# Shaping a nanobody against a P/Homo B domain

A glutamate sits between a glycine and a tryptophan in one loop of our target, a P/Homo B domain-containing protein from Pseudomonas. Around it lie aspartate-rich loops and strands bearing aromatic side chains. The binder is a nanobody, and both chains are numbered sequentially. All structures and binding outcomes here are computed, not measured.

Target: MFLWISGFLKDDAEDDALKFDLVVKPEYEGAVLNILGWKSLEESPDGEWLLSIEQVGQVSTAVNEPLPSNLDVFIGVRA

Starting binder: QVQLVESGGGPVEAGGSLRLSCAASGRSLRKYALAWFRQAPGKEREFLSVLFGISGSTSIADSVKGRFTMSRDPAKITVYLQMNGLKPEDTAVYYCAATRGFNLVEVTAPGVELDWGQGTQVTVSS

In silico complex, binder last:
């Protein structure tokens, strides 16, 4: 299991292609889970979670990677 | 709002099968969670299944696991509910619902706003 970040054009743009993706490295998982309020990957809820602009900034800092502020940014647990 | 149209309901004999369809108004469902619910006479609306548009993963309620499956066409504009081994207790109005990929565990969680279809009647006779 791992955390996966994905980005798509905002709103209902006809272009629904993946514009950004990032697999969260294991060393950063704990910090990201803490930002989301999740205890572990195993106890994380199913689904695709839209990050707020504040969460995008927090996660960007935690993973030491820039995240796009101009996209709809989602995070989820993948197997 | 997403406009949803259910189809494929009707009368069916016990042990039979039906496939319900839910079509969106010609837009991609990729950034949506899509769900099926049903409501039998005198009962509350019951969650059946959800498909998450980005991952394509599905979850199905224990009450229908093994008999019902949810899927999506390759164009991502129609979702299906395949219902096998139908029983008289499956008689209900079946609803499709959608929400954008929100920070949600379940589509039934408080604060979730769903766009609902009109429903399609399924009647299972013995």
């Amino acid at each position: 299991m791992f955390l996966w970040i994905s980005g798509f054009l905002k709103d209902d743009a006809e272009d629904d292609a993946l514009k950004f993706d990032l697999v969260v490295k294991p060393e950063y998982e704990g910090a990201v889970l803490n930002i989301l309020g999740w205890k572990s990957l195993e106890e994380s809820p199913d689904g695709e979670w839209l990050l707020s602009i504040e969460q995008v900034g927090q996660v960007s800092t935690a993973v030491n990677e820039p995240l796009p502020s101009n996209l709809d940014v989602f995070i989820g647990v993948r197997a | 709002q997403v406009q949803l149209v259910e189809s494929g309901g009707g009368p069916v004999e016990a042990g039979g099968s039906l496939r319900l369809s839910c079509a969106a108004s010609g837009r991609s469902l990729r950034k949506y969670a899509l769900a099926w619910f049903r409501q039998a006479p005198g009962k509350e609306r019951e969650f059946l299944s959800v498909l998450f548009g980005i991952s394509g993963s599905t979850s199905i309620a224990d009450s229908v696991k093994g008999r019902f499956t949810m899927s999506r066409d390759p164009a991502k504009i129609t979702v299906y509910l395949q219902m096998n081994g139908l029983k008289p207790e499956d008689t209900a109005v079946y609803y499709c619902a959608a929400t954008r990929g929100f920070n949600l565990v379940e589509v039934t969680a408080p604060g979730v706003e769903l766009d609902w279809g009109q429903g399609t009647q399924v009647t299972v006779s013995s």

Each trial alters the best binder so far, called the parent sequence, and is judged against it.

## 1. Positions 53 and 54

Problem: Do G to N at position 53 and I to H at position 54 enhance affinity, reduce it or leave it alone?

Solution: They reduce predicted affinity. In CDR2, I54 rests against target W4, F8, E48 and F74, while G53 only grazes E48. The binder shifts, H54 keeps just F8 and E48, and N53 finds no lasting partner. Lost aromatic contact may matter, but neither replacement is isolated.

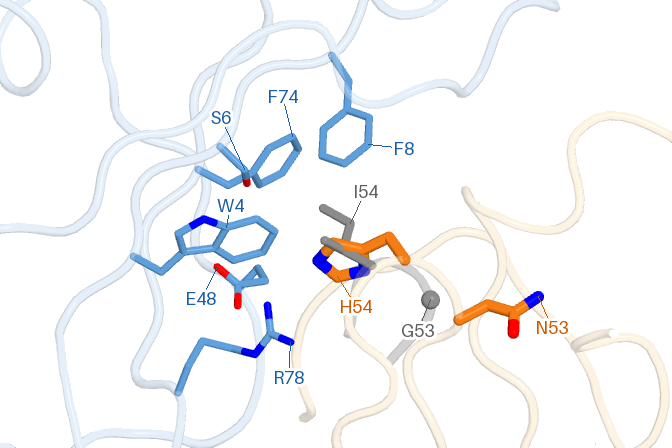
I to H at position 54 and G to N at position 53 near target W4, F8, E48 and F74, with old side chains gray, new ones orange and target residues blue. These views use one predicted model apiece and draw its polar contacts as dashes; the text follows the consensus of the predictions, so the two can differ.

## 2. Positions 32 and 54

Problem: Are Y to D at position 32 and I to P at position 54 worth making?

Solution: Probably not; binding is predicted to fall. P54 misses target W4, and binder V105 leaves target W49. In CDR1, Y32 brushes target D12, whereas D32 holds no contact and may suit these acidic surroundings poorly. Either replacement could be responsible.

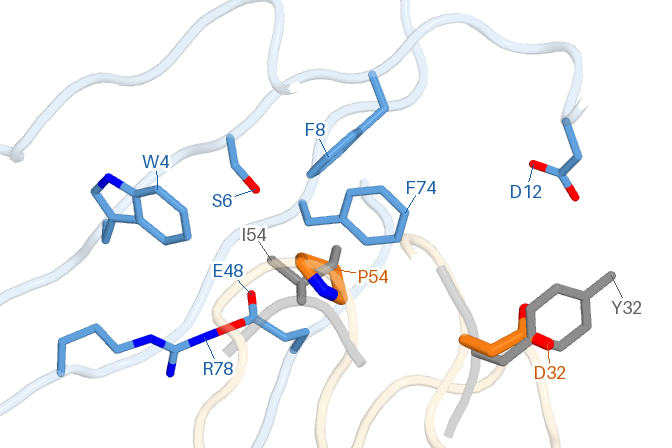
I to P at position 54 and Y to D at position 32, with target W4, F8, D12 and F74.

## 3. Position 52

Problem: What verdict would you give F to I at position 52?

Solution: Very unfavourable; predicted binding drops sharply. F52 lies against target D46 and G47, but the variant yields no reliable complex. A flat ring probably covers this loop better than a branched chain.

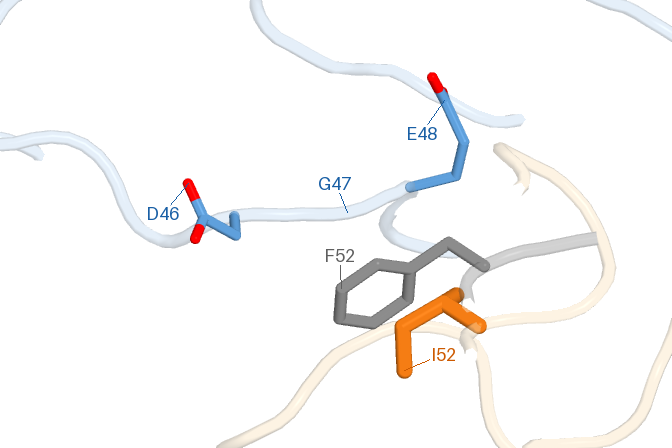
F to I at position 52 beside target D46, G47 and E48.

## 4. Position 55

Problem: What is the verdict on S to W at position 55?

Solution: Unfavourable, with much weaker predicted binding. S55 hydrogen-bonds to target E48 through both side chain and backbone. With tryptophan the binder cannot be placed confidently, perhaps because a bulky ring displaces a well-fitted hydroxyl.

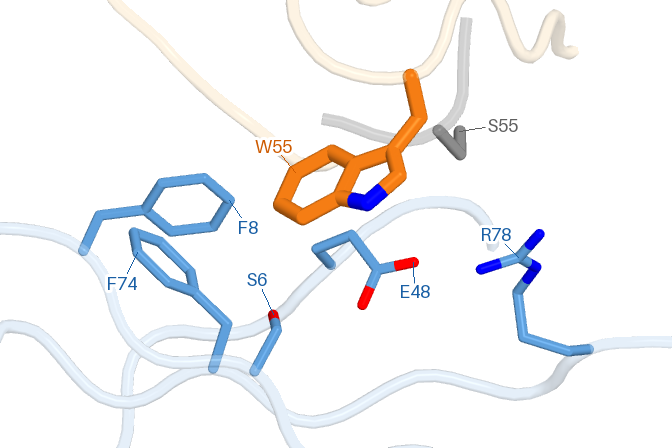
S to W at position 55 near target E48, F74 and R78.

## 5. Positions 101 and 105

Problem: Do G to E at position 101 and V to P at position 105 hurt binding?

Solution: Yes, they are predicted to hurt. In CDR3, V105 leans on target W49, a nonpolar contact that proline gives up. Position 101 has no regular partner either way. Binder R100 gains a hydrogen bond to the backbone of target D11, apparently too little compensation.

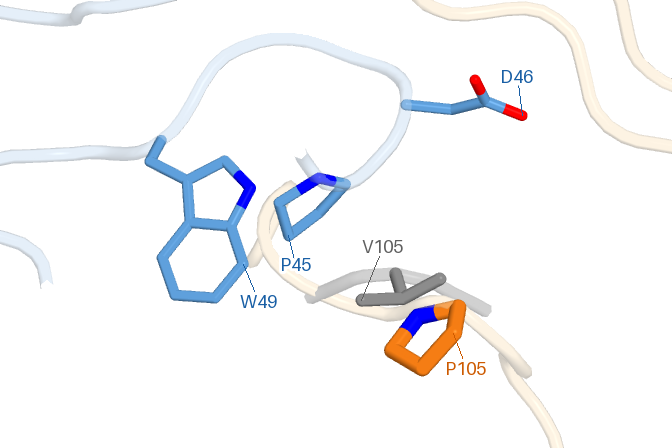
V to P at position 105 near target D46 and W49.

## 6. Positions 55 and 101

Problem: How would you classify S to D at position 55 with G to R at position 101?

Solution: Strongly affinity-reducing in the prediction, with no dependable binding arrangement. Aspartate would put negative charge where serine bonds to target E48. Repulsion is plausible, though replacing the flexible G101 may also contribute.

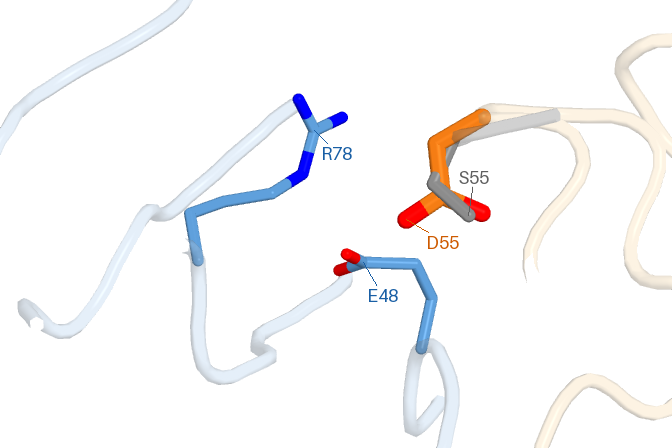
S to D at position 55 with target E48 and R78.

## 7. Position 54

Problem: Is I to R at position 54 worth making?

Solution: Probably not; a large loss is predicted, and no convincing complex emerges. Although target E48 is close, isoleucine's other partners are the rings of W4, F8 and F74. They seem to favor a compact hydrocarbon over a long, charged chain.

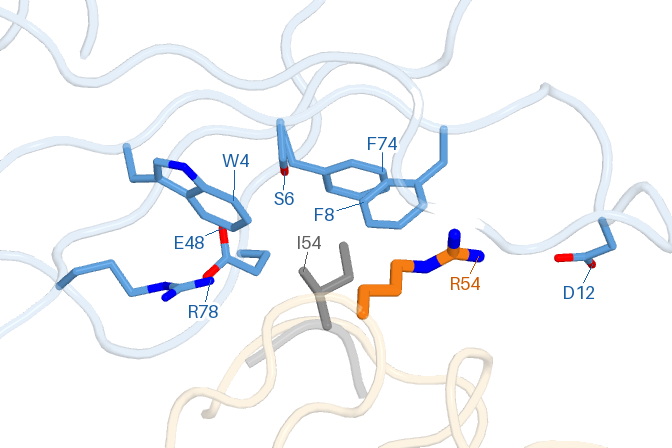
I to R at position 54 among target W4, F8, E48 and F74.

## 8. Position 32

Problem: What verdict would you give Y to H at position 32?

Solution: Favourable; predicted binding goes up, and H32 enters the parent sequence. Tyrosine only skims target D12, and histidine makes no persistent contact. Binder L104 newly meets target D46, so the benefit may be indirect; the contacts at position 32 do not explain it.

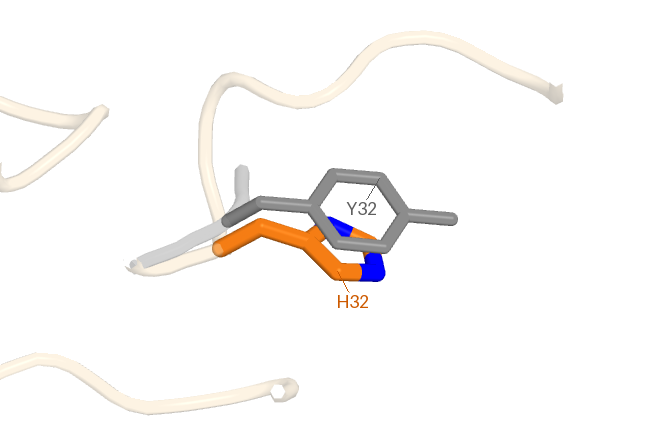
Y to H at position 32, with the old binder overlaid on the new pose and no target residue close enough to draw.

## 9. Position 31

Problem: What is the verdict on K to R at position 31?

Solution: Unfavourable, with weaker predicted binding. In the current parent, K31 lies against target F8 and D16. Arginine instead bonds to the target's L9 backbone and forms a salt bridge with D11, while binder I54 loses target W4. Keeping the charge seems insufficient without lysine's fit.

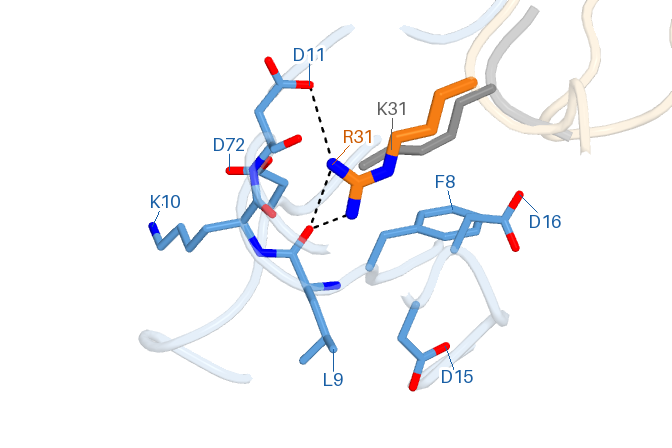
K to R at position 31 near target F8, L9, D11 and D16.

## 10. Positions 28 and 102

Problem: Do S to D at position 28 and F to W at position 102 hurt binding?

Solution: Yes, badly, according to the prediction, which finds no trustworthy placement. S28 hydrogen-bonds to target D16, which could repel aspartate. F102 touches target E48 and F74, where tryptophan might be too large. Their effects cannot be separated.

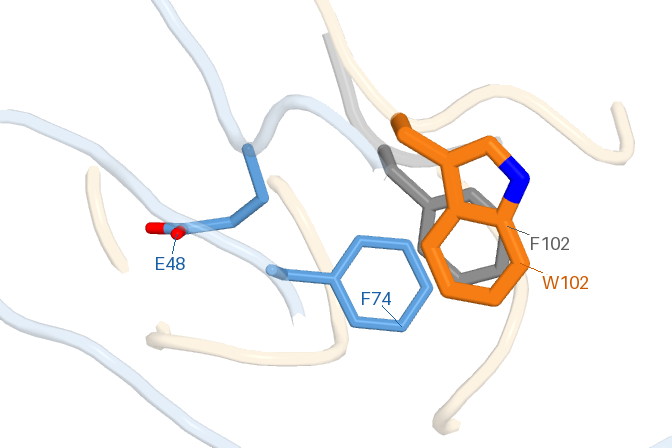
F to W at position 102 beside target E48 and F74.

## 11. Position 52

Problem: Does F to R at position 52 enhance affinity, reduce it or leave it alone?

Solution: It reduces predicted affinity. Arginine trades the ring's contact with target D46 and G47 for a salt bridge to D46, and binder S55 loses hydrogen bonds to target E48 and R78. As with isoleucine, the ring's fit seems hard to replace.

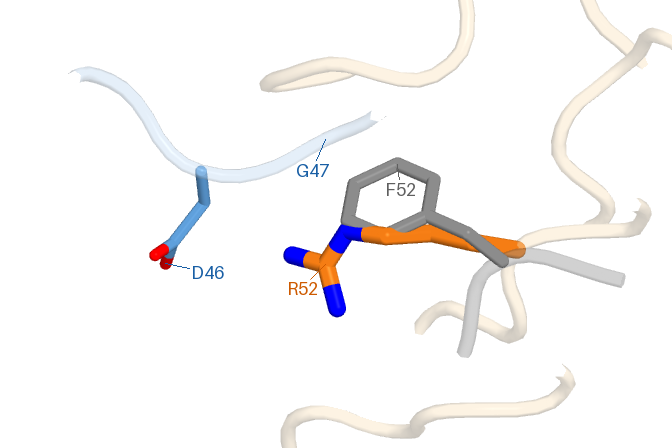
F to R at position 52 beside target D46 and G47.

## 12. Positions 59 and 103

Problem: Are S to D at position 59 and N to T at position 103 worth making?

Solution: Probably not; binding is predicted to fall steeply. S59 hydrogen-bonds to target D46, whereas D59 brings a like charge close. N103 contacts target G47 and W49 and bonds to the E48 backbone, but T103 scarcely reaches that loop in the repositioned binder. Both changes could cost binding.

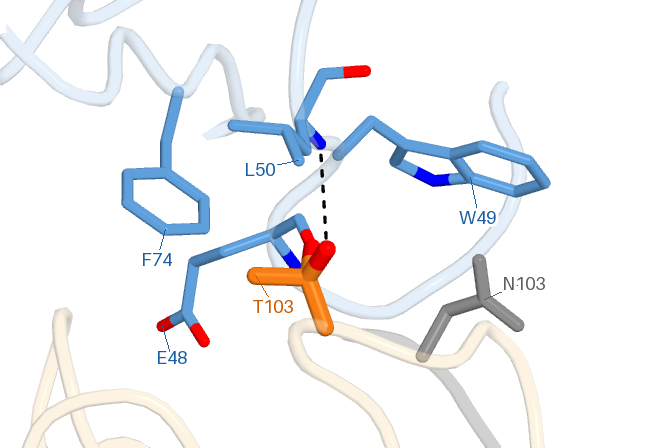
N to T at position 103 near target E48 and W49, with the old binder overlaid on the new pose.

## 13. Position 31

Problem: What verdict would you give K to H at position 31?

Solution: Very unfavourable; predicted binding plunges, with no credible complex. Histidine is shorter and mostly uncharged. Together with arginine's result, this suggests that the space by target F8 and D16 suits lysine's slender chain and positive tip.

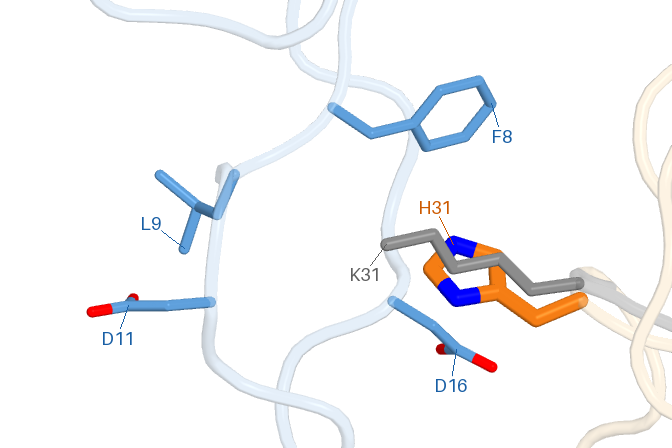
K to H at position 31 near target F8, D11 and D16.

## 14. Positions 54 and 55

Problem: What is the verdict on I to F at position 54 with S to D at position 55?

Solution: Unfavourable, with far weaker predicted binding and an uncertain placement. Phenylalanine may crowd the target rings around I54. S55, which now also touches target W4 and R78, again gives way to an acid where it bonds to E48. Either could explain the loss.

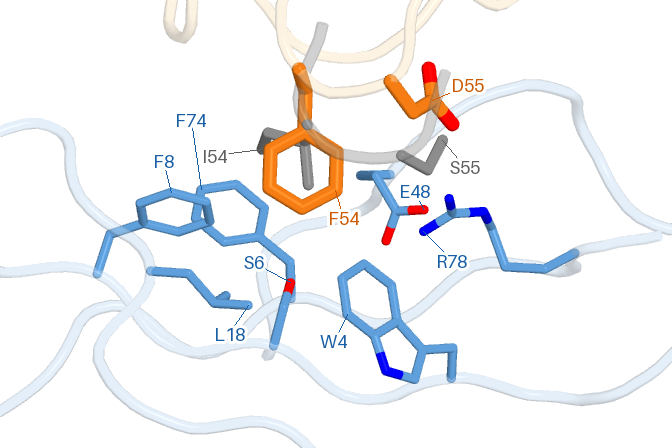
I to F at position 54 and S to D at position 55 near target W4, F8, E48, F74 and R78.

## 15. Positions 59 and 104

Problem: Do S to D at position 59 and L to P at position 104 hurt binding?

Solution: No, predicted binding is essentially unchanged, and the parent stays. D59 again sits near the like-charged target D46. As the binder moves, position 104 switches its backbone hydrogen bond from target D46 to E48, and proline touches E48 and F74. Gains and losses may cancel.

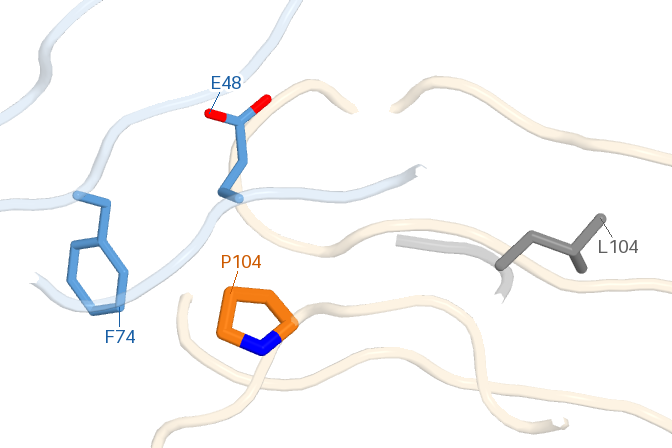
L to P at position 104 near target E48 and F74, with the old binder overlaid on the new pose.

## 16. Positions 102 and 104

Problem: How would you classify F to Y at position 102 with L to S at position 104?

Solution: Affinity-enhancing in the prediction, so both are kept. The binder resettles, and Y102 retains target F74 but releases E48. Position 104 leaves target D46 and takes over the backbone bond to E48. Binder K31 gains target F74 and a salt bridge to D72. That bond and bridge also appear in trial 15, so they alone cannot explain the gain, and neither replacement earns separate credit.

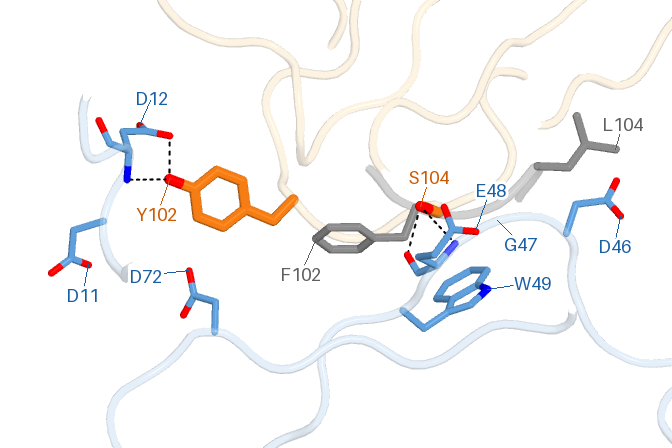
F to Y at position 102 and L to S at position 104 near target D46, E48 and W49, with the old binder overlaid on the new pose.

## What the target wants

The best design carries H32, Y102 and S104. It is predicted to bind far better than the start, with moderate confidence in its interface.

Final binder: QVQLVESGGGPVEAGGSLRLSCAASGRSLRKHALAWFRQAPGKEREFLSVLFGISGSTSIADSVKGRFTMSRDPAKITVYLQMNGLKPEDTAVYYCAATRGYNSVEVTAPGVELDWGQGTQVTVSS

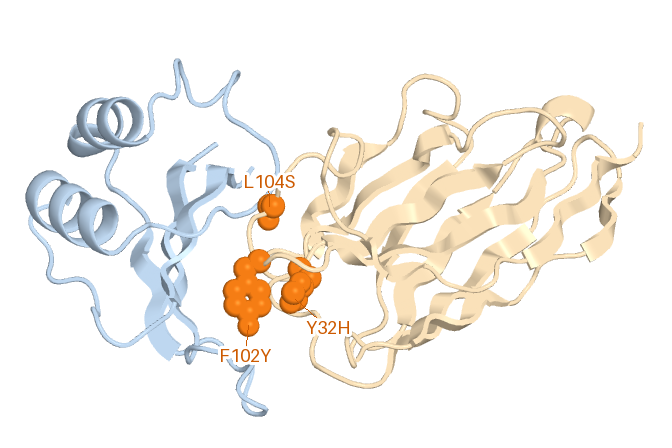
The final complex, with the target pale blue, the binder pale orange and the changed side chains as orange spheres.

The predictions favor a compact hydrophobic I54 against target W4, F8 and F74, a flat F52 over target D46 and G47, and a small hydroxyl-bearing S55 at target E48. In CDR1 they favor lysine at position 31, reaching target F8 and D72, and histidine over tyrosine at position 32, while S28 and R30 hold target D16. In CDR3 they favor Y102 and S104 together, meeting target F74 and the E48 backbone, with nonpolar V105 on target W49.

They argue against charge at position 54, bulk at position 55 and trading close-fitting contacts for salt bridges. Acids beside the target's acidic loops also look unpromising, although these appear only in paired replacements.